# Reading a minibinder's interface with a GreA/GreB elongation factor

How does a small helical protein hold on to a surface that is part greasy and part charged? This site on a GreA/GreB family elongation factor from Exiguobacterium mixes leucine, isoleucine, valine and proline with glutamates and glutamines. Burying the first group is favorable, but taking water away from the second has a cost unless the binder supplies polar partners.

Target sequence: MKPKLTETGHHQLTDRLVMLRRERTDARERLRTARKFCDFREDVTYTEAVRQYERIEADILELNHLLDDATIVESVQSEVVTFGNRVVIREVQQEETERYRIVSEAEADLERGSISVTSPLGRRLMGATMGQTIQVETPGGTIQVEVLHIEP

Starting binder, 89 residues: GREELYEEFKELAKKIDPAIYLWSKNVERKVEEANEEGEEKKEELLEILKKLKEPYPELSYALFSYVAELVKEGYGELEEVVEKYKKLQ

The two are predicted to dock like this:
Amino acid sequence: MKPKLTETGHHQLTDRLVMLRRERTDARERLRTARKFCDFREDVTYTEAVRQYERIEADILELNHLLDDATIVESVQSEVVTFGNRVVIREVQQEETERYRIVSEAEADLERGSISVTSPLGRRLMGATMGQTIQVETPGGTIQVEVLHIEP
Amino acid sequence: GREELYEEFKELAKKIDPAIYLWSKNVERKVEEANEEGEEKKEELLEILKKLKEPYPELSYALFSYVAELVKEGYGELEEVVEKYKKLQ
Repeated sequence: MKPKLTETGHHQLTDRLVMLRRERTDARERLRTARKFCDFREDVTYTEAVRQYERIEADILELNHLLDDATIVESVQSEVVTFGNRVVIREVQQEETERYRIVSEAEADLERGSISVTSPLGRRLMGATMGQTIQVETPGGTIQVEVLHIEP
Repeated sequence: GREELYEEFKELAKKIDPAIYLWSKNVERKVEEANEEGEEKKEELLEILKKLKEPYPELSYALFSYVAELVKEGYGELEEVVEKYKKLQ
């Protein structure tokens, strides 16, 4: 199974990988310093440096794996909501509209206006057509959302 | 102010999930209905608070805080909801 990424998402994750490699270099130096001055009574400092390094390494490995396997998908004009589309929606009883781009989980950032294709809202939007009303369940209640416009 | 409390509720919802965020925009109307339209609407509001409490306790408490602030401002019909919520321990 090959993960999908938008072109922008691929760039963002590639930039994140570069940043993580710089963080790894810094984490290595902090680990070397902690080991050099360790008198075994300062285990917390050394242990934290090890954990930080291991977390960064795990993140790098995971991101490399994702980027190696990923297929870049161009968003295209479509009559149905597909991966990479931006969707203009409105909850049925509201006048305010919302715009979200449907993207992979790895690149989703609600504050930047993107949602994951695997999220409850994203899953229900996939395959919807202009004018269609979808229902999305939340613990607090069910909402009905109308698809107003589909953009590349 | 109560406006700040409601905005905090919506911001918490936004951090949880897009669907919950969209839903959170409707909740102010539900609170108004509970204040104005009788016991059935009060029970609906209480059920919302209960259903949020286990999966999203901070979100539930933020909504409760907004409702409690309205009671302090004189919306006495909502007092029943506040008291029943406090007993959910």

Every structure and outcome here is computed, not measured.

The binder meets the target mainly through its second helix and nearby loops. Each candidate is made from the best design so far, the incumbent, and compared with it. Mutations are always in the binder, and target residues are identified as such.

## 1. L22→F/K25→E

Q: In helix 2, L22 packs against target E98 and I143, while K25 forms salt bridges with target E96 and E98. How would you characterize the impact of L22→F/K25→E on the bound state?

A: It is predicted to be destabilized, so the starting design stays. F22 keeps the leucine's partners and adds target I89, but E25 has no lasting contact. Placing an acid beside acids is a plausible cause, although the phenylalanine may share the blame.

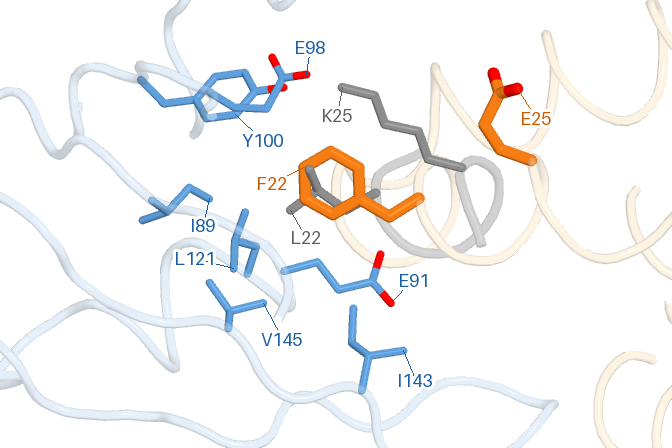
L22→F/K25→E near target I89, E98 and I143, with old side chains in gray, new ones in orange and target residues in blue. These views use one predicted model apiece and draw its polar contacts as dashes; the text counts only contacts that most of the models share.

## 2. V71→A

Q: V71, in helix 4, makes no steady contact with the target. Is the V71→A candidate better, worse or the same for binding?

A: Better, by prediction, and it becomes the incumbent. A71 does not reach the target either, but the backbone of binder L22 gains a hydrogen bond to target Q94. The smaller side chain may let the helices settle differently, though the contacts do not show how.

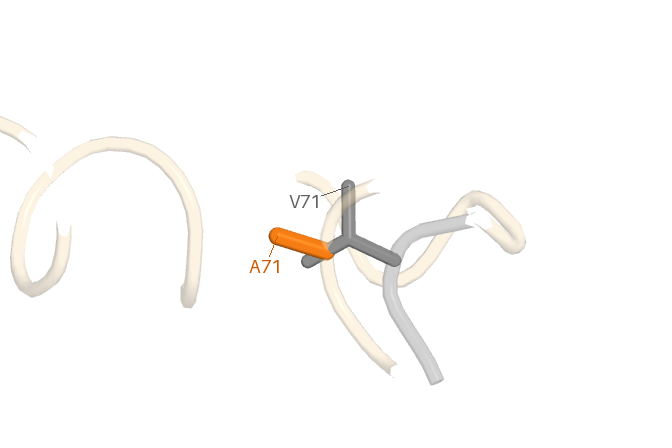
V71→A, with no target residue close enough to be drawn.

## 3. K14→H

Q: K14, in helix 1, rests against target L110. Is it correct to say that K14→H outperforms the incumbent?

A: Incorrect; it is predicted to underperform, and K14 stays. H14 only grazes target Y100 and L110, and the hydrogen bonds from the binder's L22 backbone to target Q94 and from R29 to target Q93 disappear. Lysine's long, flexible stem probably lies against the leucine more easily than a short, rigid ring can.

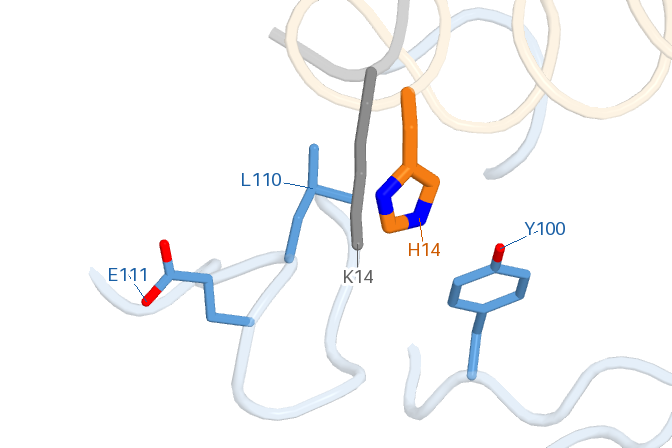
K14→H beside target Y100, L110 and E111.

## 4. I20→L/S60→A

Q: I20, in helix 2, packs against target T138 and P139, whereas S60, in helix 4, has no steady target partner. Could I20→L/S60→A give the binder a tighter hold?

A: Yes, the modelled hold is tighter, and both mutations join V71→A in the incumbent. L20 merely brushes target T138, P139 and G140, and A60 stays out of contact. Elsewhere, binder K14 gains a salt bridge to target E111, and N26 packs against target Q94. Both new residues favor helices more than those they replace, which may help, but we cannot credit either alone.

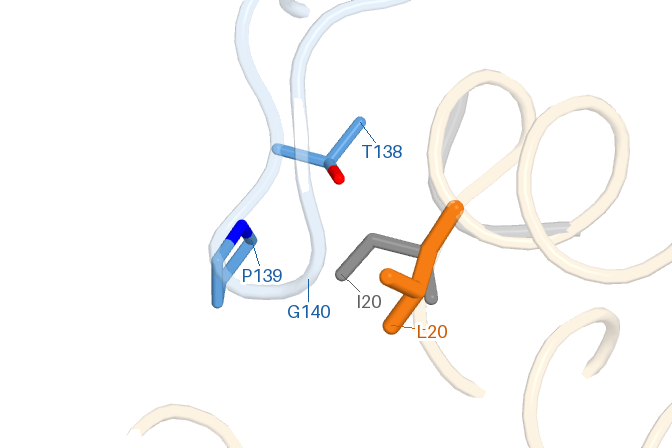
I20→L beside target T138, P139 and G140.

## 5. A19→V

Q: A19, in helix 2, lightly touches target L121, V136, T138 and I143. What does A19→V do to the bound state?

A: It is predicted to destabilize it greatly, so A19 remains. V19 does pack against target L121 and V136, but binder D17 leaves target P120, and L22 loses its hold on target Q94 and E98. The space seems to fit a methyl group, with a branched side chain wedging the helix out of position.

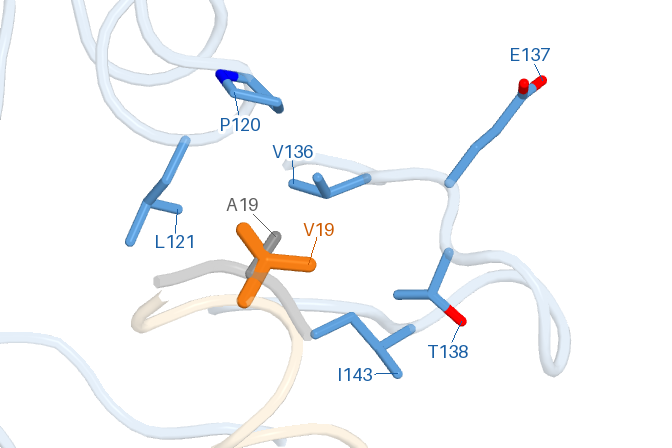
A19→V among target P120, L121, V136, T138 and I143.

## 6. Y85→F

Q: Y85, in helix 5, has no regular contact with the target. Does Y85→F leave binding better, worse or the same?

A: About the same in the prediction, so the incumbent stands. F85 also stays clear of the target, though binder N26 stops packing against target Q94. Removing a hydroxyl away from the interface appears to matter little.

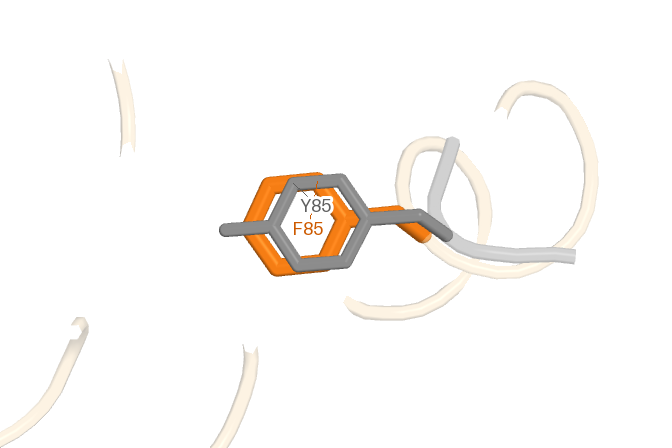
Y85→F, with no target residue within drawing range.

## 7. L22→M

Q: L22 lies against target E98 and I143, and its backbone hydrogen-bonds to target Q94. Would it be correct to say that L22→M beats the incumbent?

A: Incorrect; predicted binding is far worse, and we keep L22. M22 packs against target I89 and I143 but lacks the contacts with E98 and Q94, and binder K14 loses its salt bridge. Both side chains are hydrophobic, so shape probably matters. Methionine here, like phenylalanine earlier, reaches target I89, and that extra reach may come at the cost of a well-seated helix.

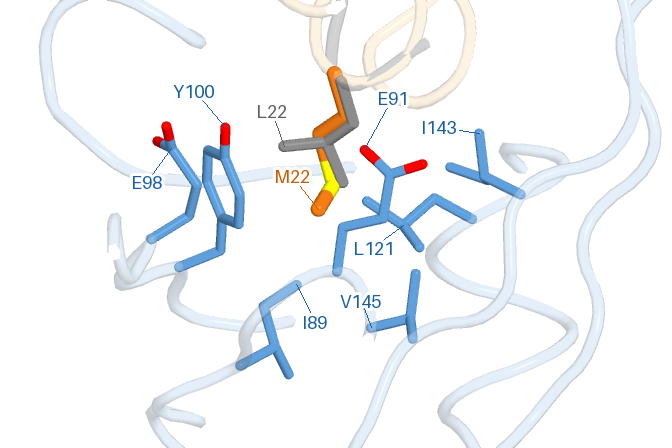
L22→M near target I89, E98 and I143.

## 8. K25→H

Q: K25 now packs against target Q94 as well as pairing with target E96 and E98. Could K25→H tighten the binder's hold?

A: No, the computed hold is looser, and K25 stays. H25 packs against target Q94 and hydrogen-bonds to it through the backbone, but the salt bridges vanish, as does binder K14's bridge to target E111. Histidine is shorter and mostly uncharged at neutral pH, so this lone mutation suggests that the glutamates favor a long, positive partner.

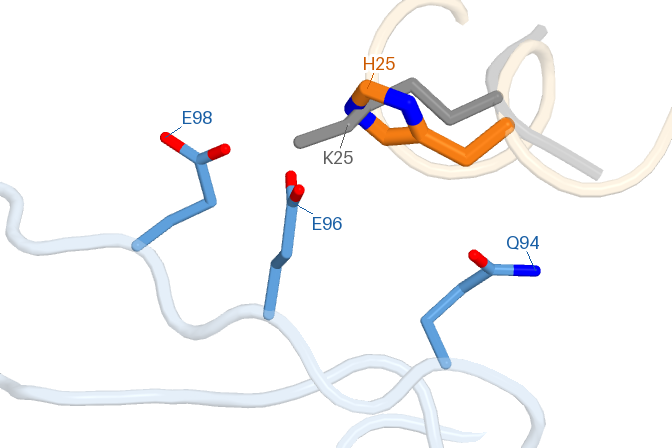
K25→H facing target Q94, E96 and E98.

## 9. R29→W

Q: R29, further along helix 2, hydrogen-bonds to the backbone of target Q93. How would you describe the effect of R29→W on the bound state?

A: Its predicted stability is essentially unaltered, and the incumbent keeps R29. W29 only skims target Q93, while binder N26 shifts its packing from target Q94 to Q93. The arginine's hydrogen bond may be worth little because water competes for it at the interface's edge.

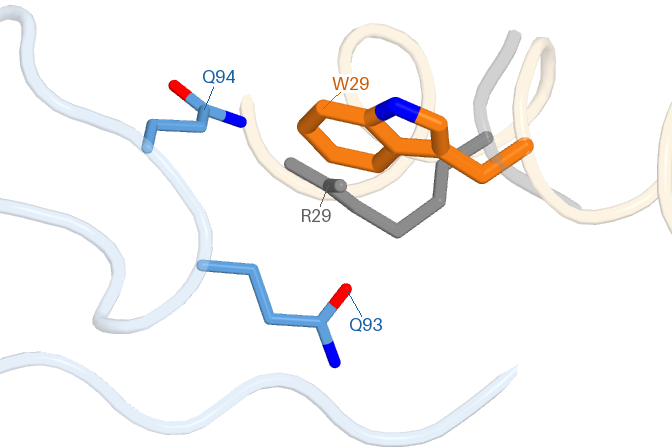
R29→W beside target Q93 and Q94.

## 10. I48→F

Q: I48, in helix 3, just reaches target G140. Is the I48→F candidate a better binder, a worse one or the same?

A: Much worse, according to the prediction, so I48 is retained. F48 packs against target G140, but binder W23 loses target G141, and N26 stops packing against target Q94. The ring may crowd the target loop that the tryptophan holds, trading an established fit for a new contact.

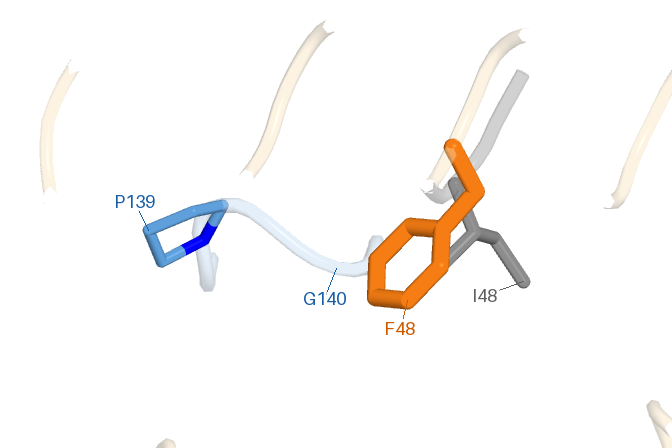
I48→F next to target P139 and G140.

## 11. K25→Q/P55→I

Q: K25 touches target Q94 and bridges to target E96 and E98, while P55, in a binder loop, sits against target P139. Is it correct that K25→Q/P55→I outperforms the incumbent?

A: Incorrect; it is expected to bind less well, and neither mutation is kept. I55 still packs against target P139. Q25, like histidine, engages target Q94 but makes no salt bridge. Lost charge is again a likely cause, although removing the proline could also loosen its loop.

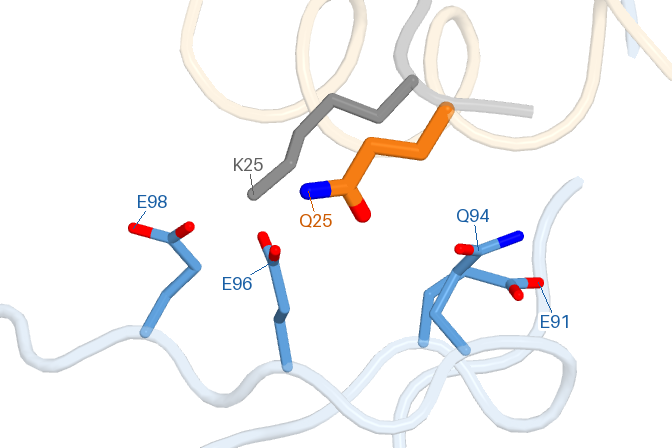
K25→Q facing target E91, Q94, E96 and E98.

## 12. K14→I/L22→E

Q: K14 packs against target L110 and E111, forming a salt bridge with the latter. L22 contacts target Q94, E98 and I143. Could K14→I/L22→E strengthen the hold?

A: No, the predicted hold is far looser, and the incumbent stands. The complex cannot be placed with confidence, so there are no new contacts to read. We can infer that a glutamate would be uncomfortable between target I143 and E98, and isoleucine cannot pair with target E111, but their effects cannot be separated.

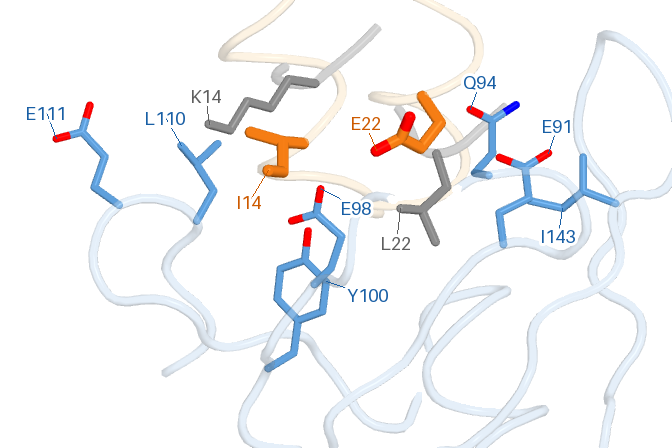
K14→I/L22→E near target E98, L110, E111 and I143.

## 13. P18→V/K25→E

Q: P18, at the start of helix 2, nestles against target L110 and I115, and K25 pairs with target E96 and E98. How does P18→V/K25→E affect the bound state?

A: The modelled complex is strongly destabilized, and both mutations are dropped. V18 keeps the proline's partners and adds target Y100 and L121, but E25 sits close to the like charges of target E91 and E98. Repulsion probably contributes, and so may the loss of a proline, which suits a helix's first turn.

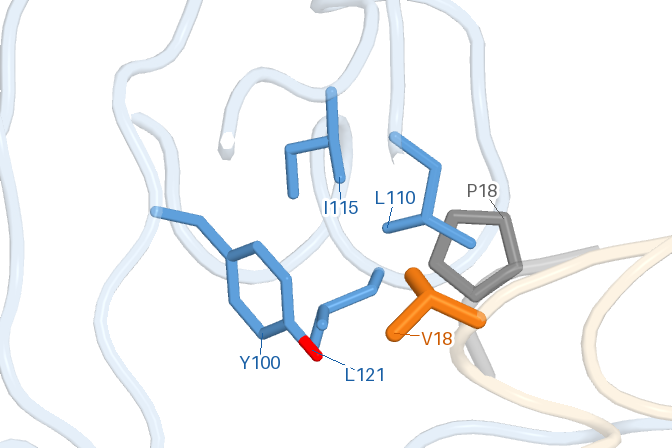
P18→V among target Y100, L110, I115 and L121.

## 14. P18→K/L22→K

Q: P18 packs against target L110 and I115, and L22 against target E98 and I143. Is P18→K/L22→K better, worse or the same for binding?

A: Far worse by prediction, so the incumbent is unchanged. No reliable arrangement of the complex emerges. Although the site carries several acids, these positions face largely hydrophobic residues, where burying a charged amine is likely to be costly. Neither lysine is tested alone.

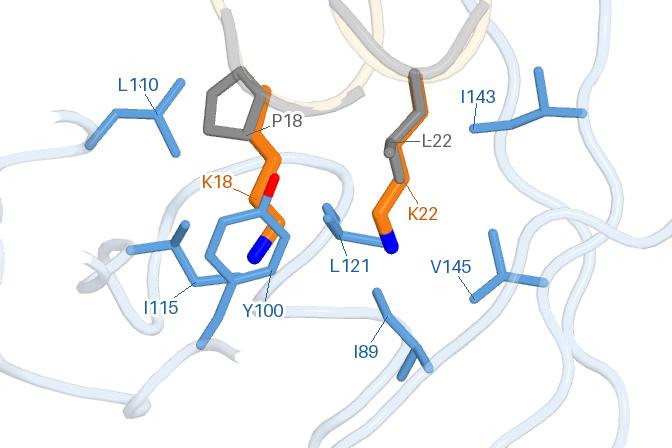
P18→K/L22→K laid onto the earlier design's pose, near target L110, I115, L121 and I143.

## 15. L20→V

Q: L20 makes light contact with target T138, P139 and G140. Is it correct to expect L20→V to outperform the incumbent?

A: Incorrect; it is predicted to fall far short, and L20 stays. V20 still brushes target T138 and P139, while binder W23 gains target T138 and loses G141. Valine, like the original isoleucine, branches next to the backbone and suits a helix less well than leucine. That and its smaller size may matter, since the contacts alone hardly explain so large a drop.

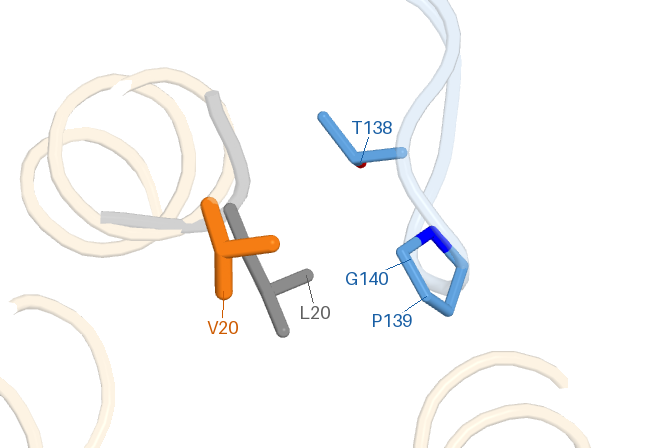
L20→V beside target T138, P139 and G140.

## 16. K30→I

Q: K30, in helix 2, has no steady partner on the target. Could K30→I give the binder a firmer grip?

A: Yes, the predicted grip is firmer, and this candidate becomes the incumbent. I30 stays out of contact too. Binder P18 gains packing against target L121, while N26 loses its packing against target Q94. A small repositioning of the helix is possible, but the contacts leave the cause open.

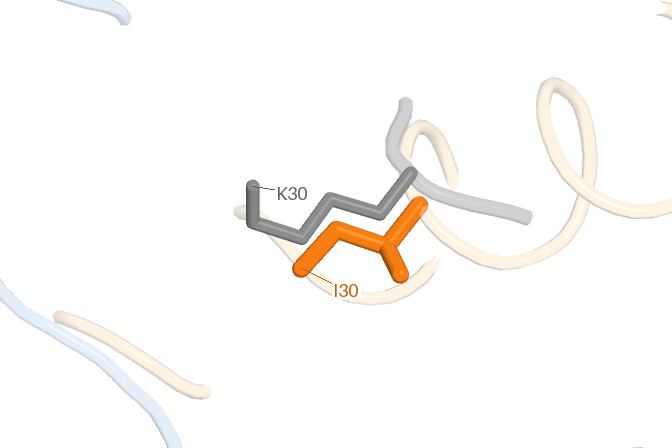
K30→I, with no target residue near enough to appear.

## 17. L20→H

Q: L20 still brushes target T138, P139 and G140. What is the impact of L20→H on the bound state?

A: It is predicted to be destabilized, so L20 remains. H20 packs more fully against target T138 and P139, and binder I48 gains packing against target G140, but D17 loses target P120. As with valine, leucine's shape and preference for helices may count for more than how closely this position presses on the loop.

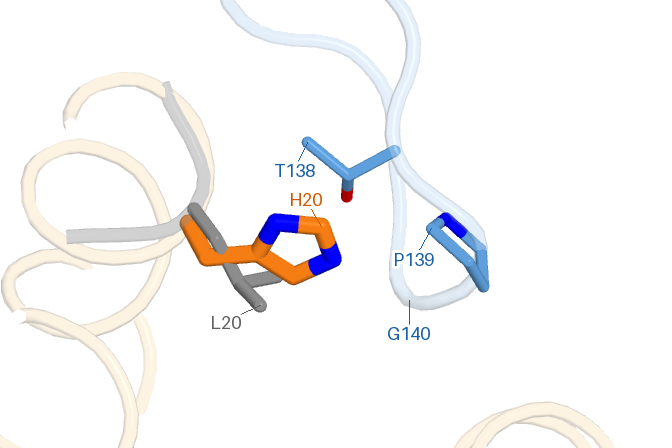
L20→H beside target T138, P139 and G140.

## What this target wants from a binder

The best design is candidate 16, carrying I20→L/K30→I/S60→A/V71→A. It is predicted to bind far better than the starting design, with a confidently modelled interface.

Final binder: GREELYEEFKELAKKIDPALYLWSKNVERIVEEANEEGEEKKEELLEILKKLKEPYPELAYALFSYVAELAKEGYGELEEVVEKYKKLQ

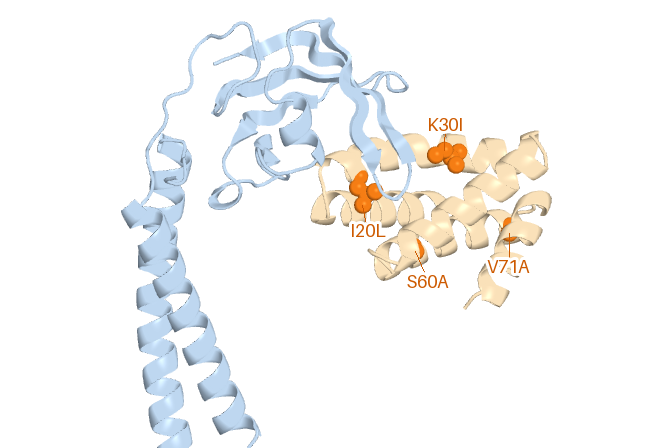
The whole final complex, with the target in pale blue, the binder in pale orange and the side chains that differ from the start as orange spheres.

The predictions favor a closely fitted hydrophobic center on helix 2. That means a small alanine at 19, leucine at 20 beside the target's P139 loop, and leucine at 22 against target I143. P18 rests on target L110, I115 and L121, though it is only ever replaced alongside another mutation. Around this center, they favor long, positive side chains: K25 for target E96 and E98, and K14 for target L110 and E111. R29 appears more replaceable.

Other binder contacts are never tested alone. W23 packs against target G140, G141 and I143 and hydrogen-bonds to the G140 backbone, while N26 hydrogen-bonds to target E91 and Q94. D17 meets target P120, Y21 meets target L110, and L52, P55 and Y56 gather around target P139.

The predictions disfavor extra bulk at binder positions 19 and 48, valine or histidine at 20, methionine at 22, and histidine at 14. Every candidate that removes the positive charge at 25 or puts a charge at 18 or 22 also fares worse. Added contacts are no guarantee of a gain here: the predicted improvements come from residues that touch the target lightly or not at all, while the main contacts stay in place.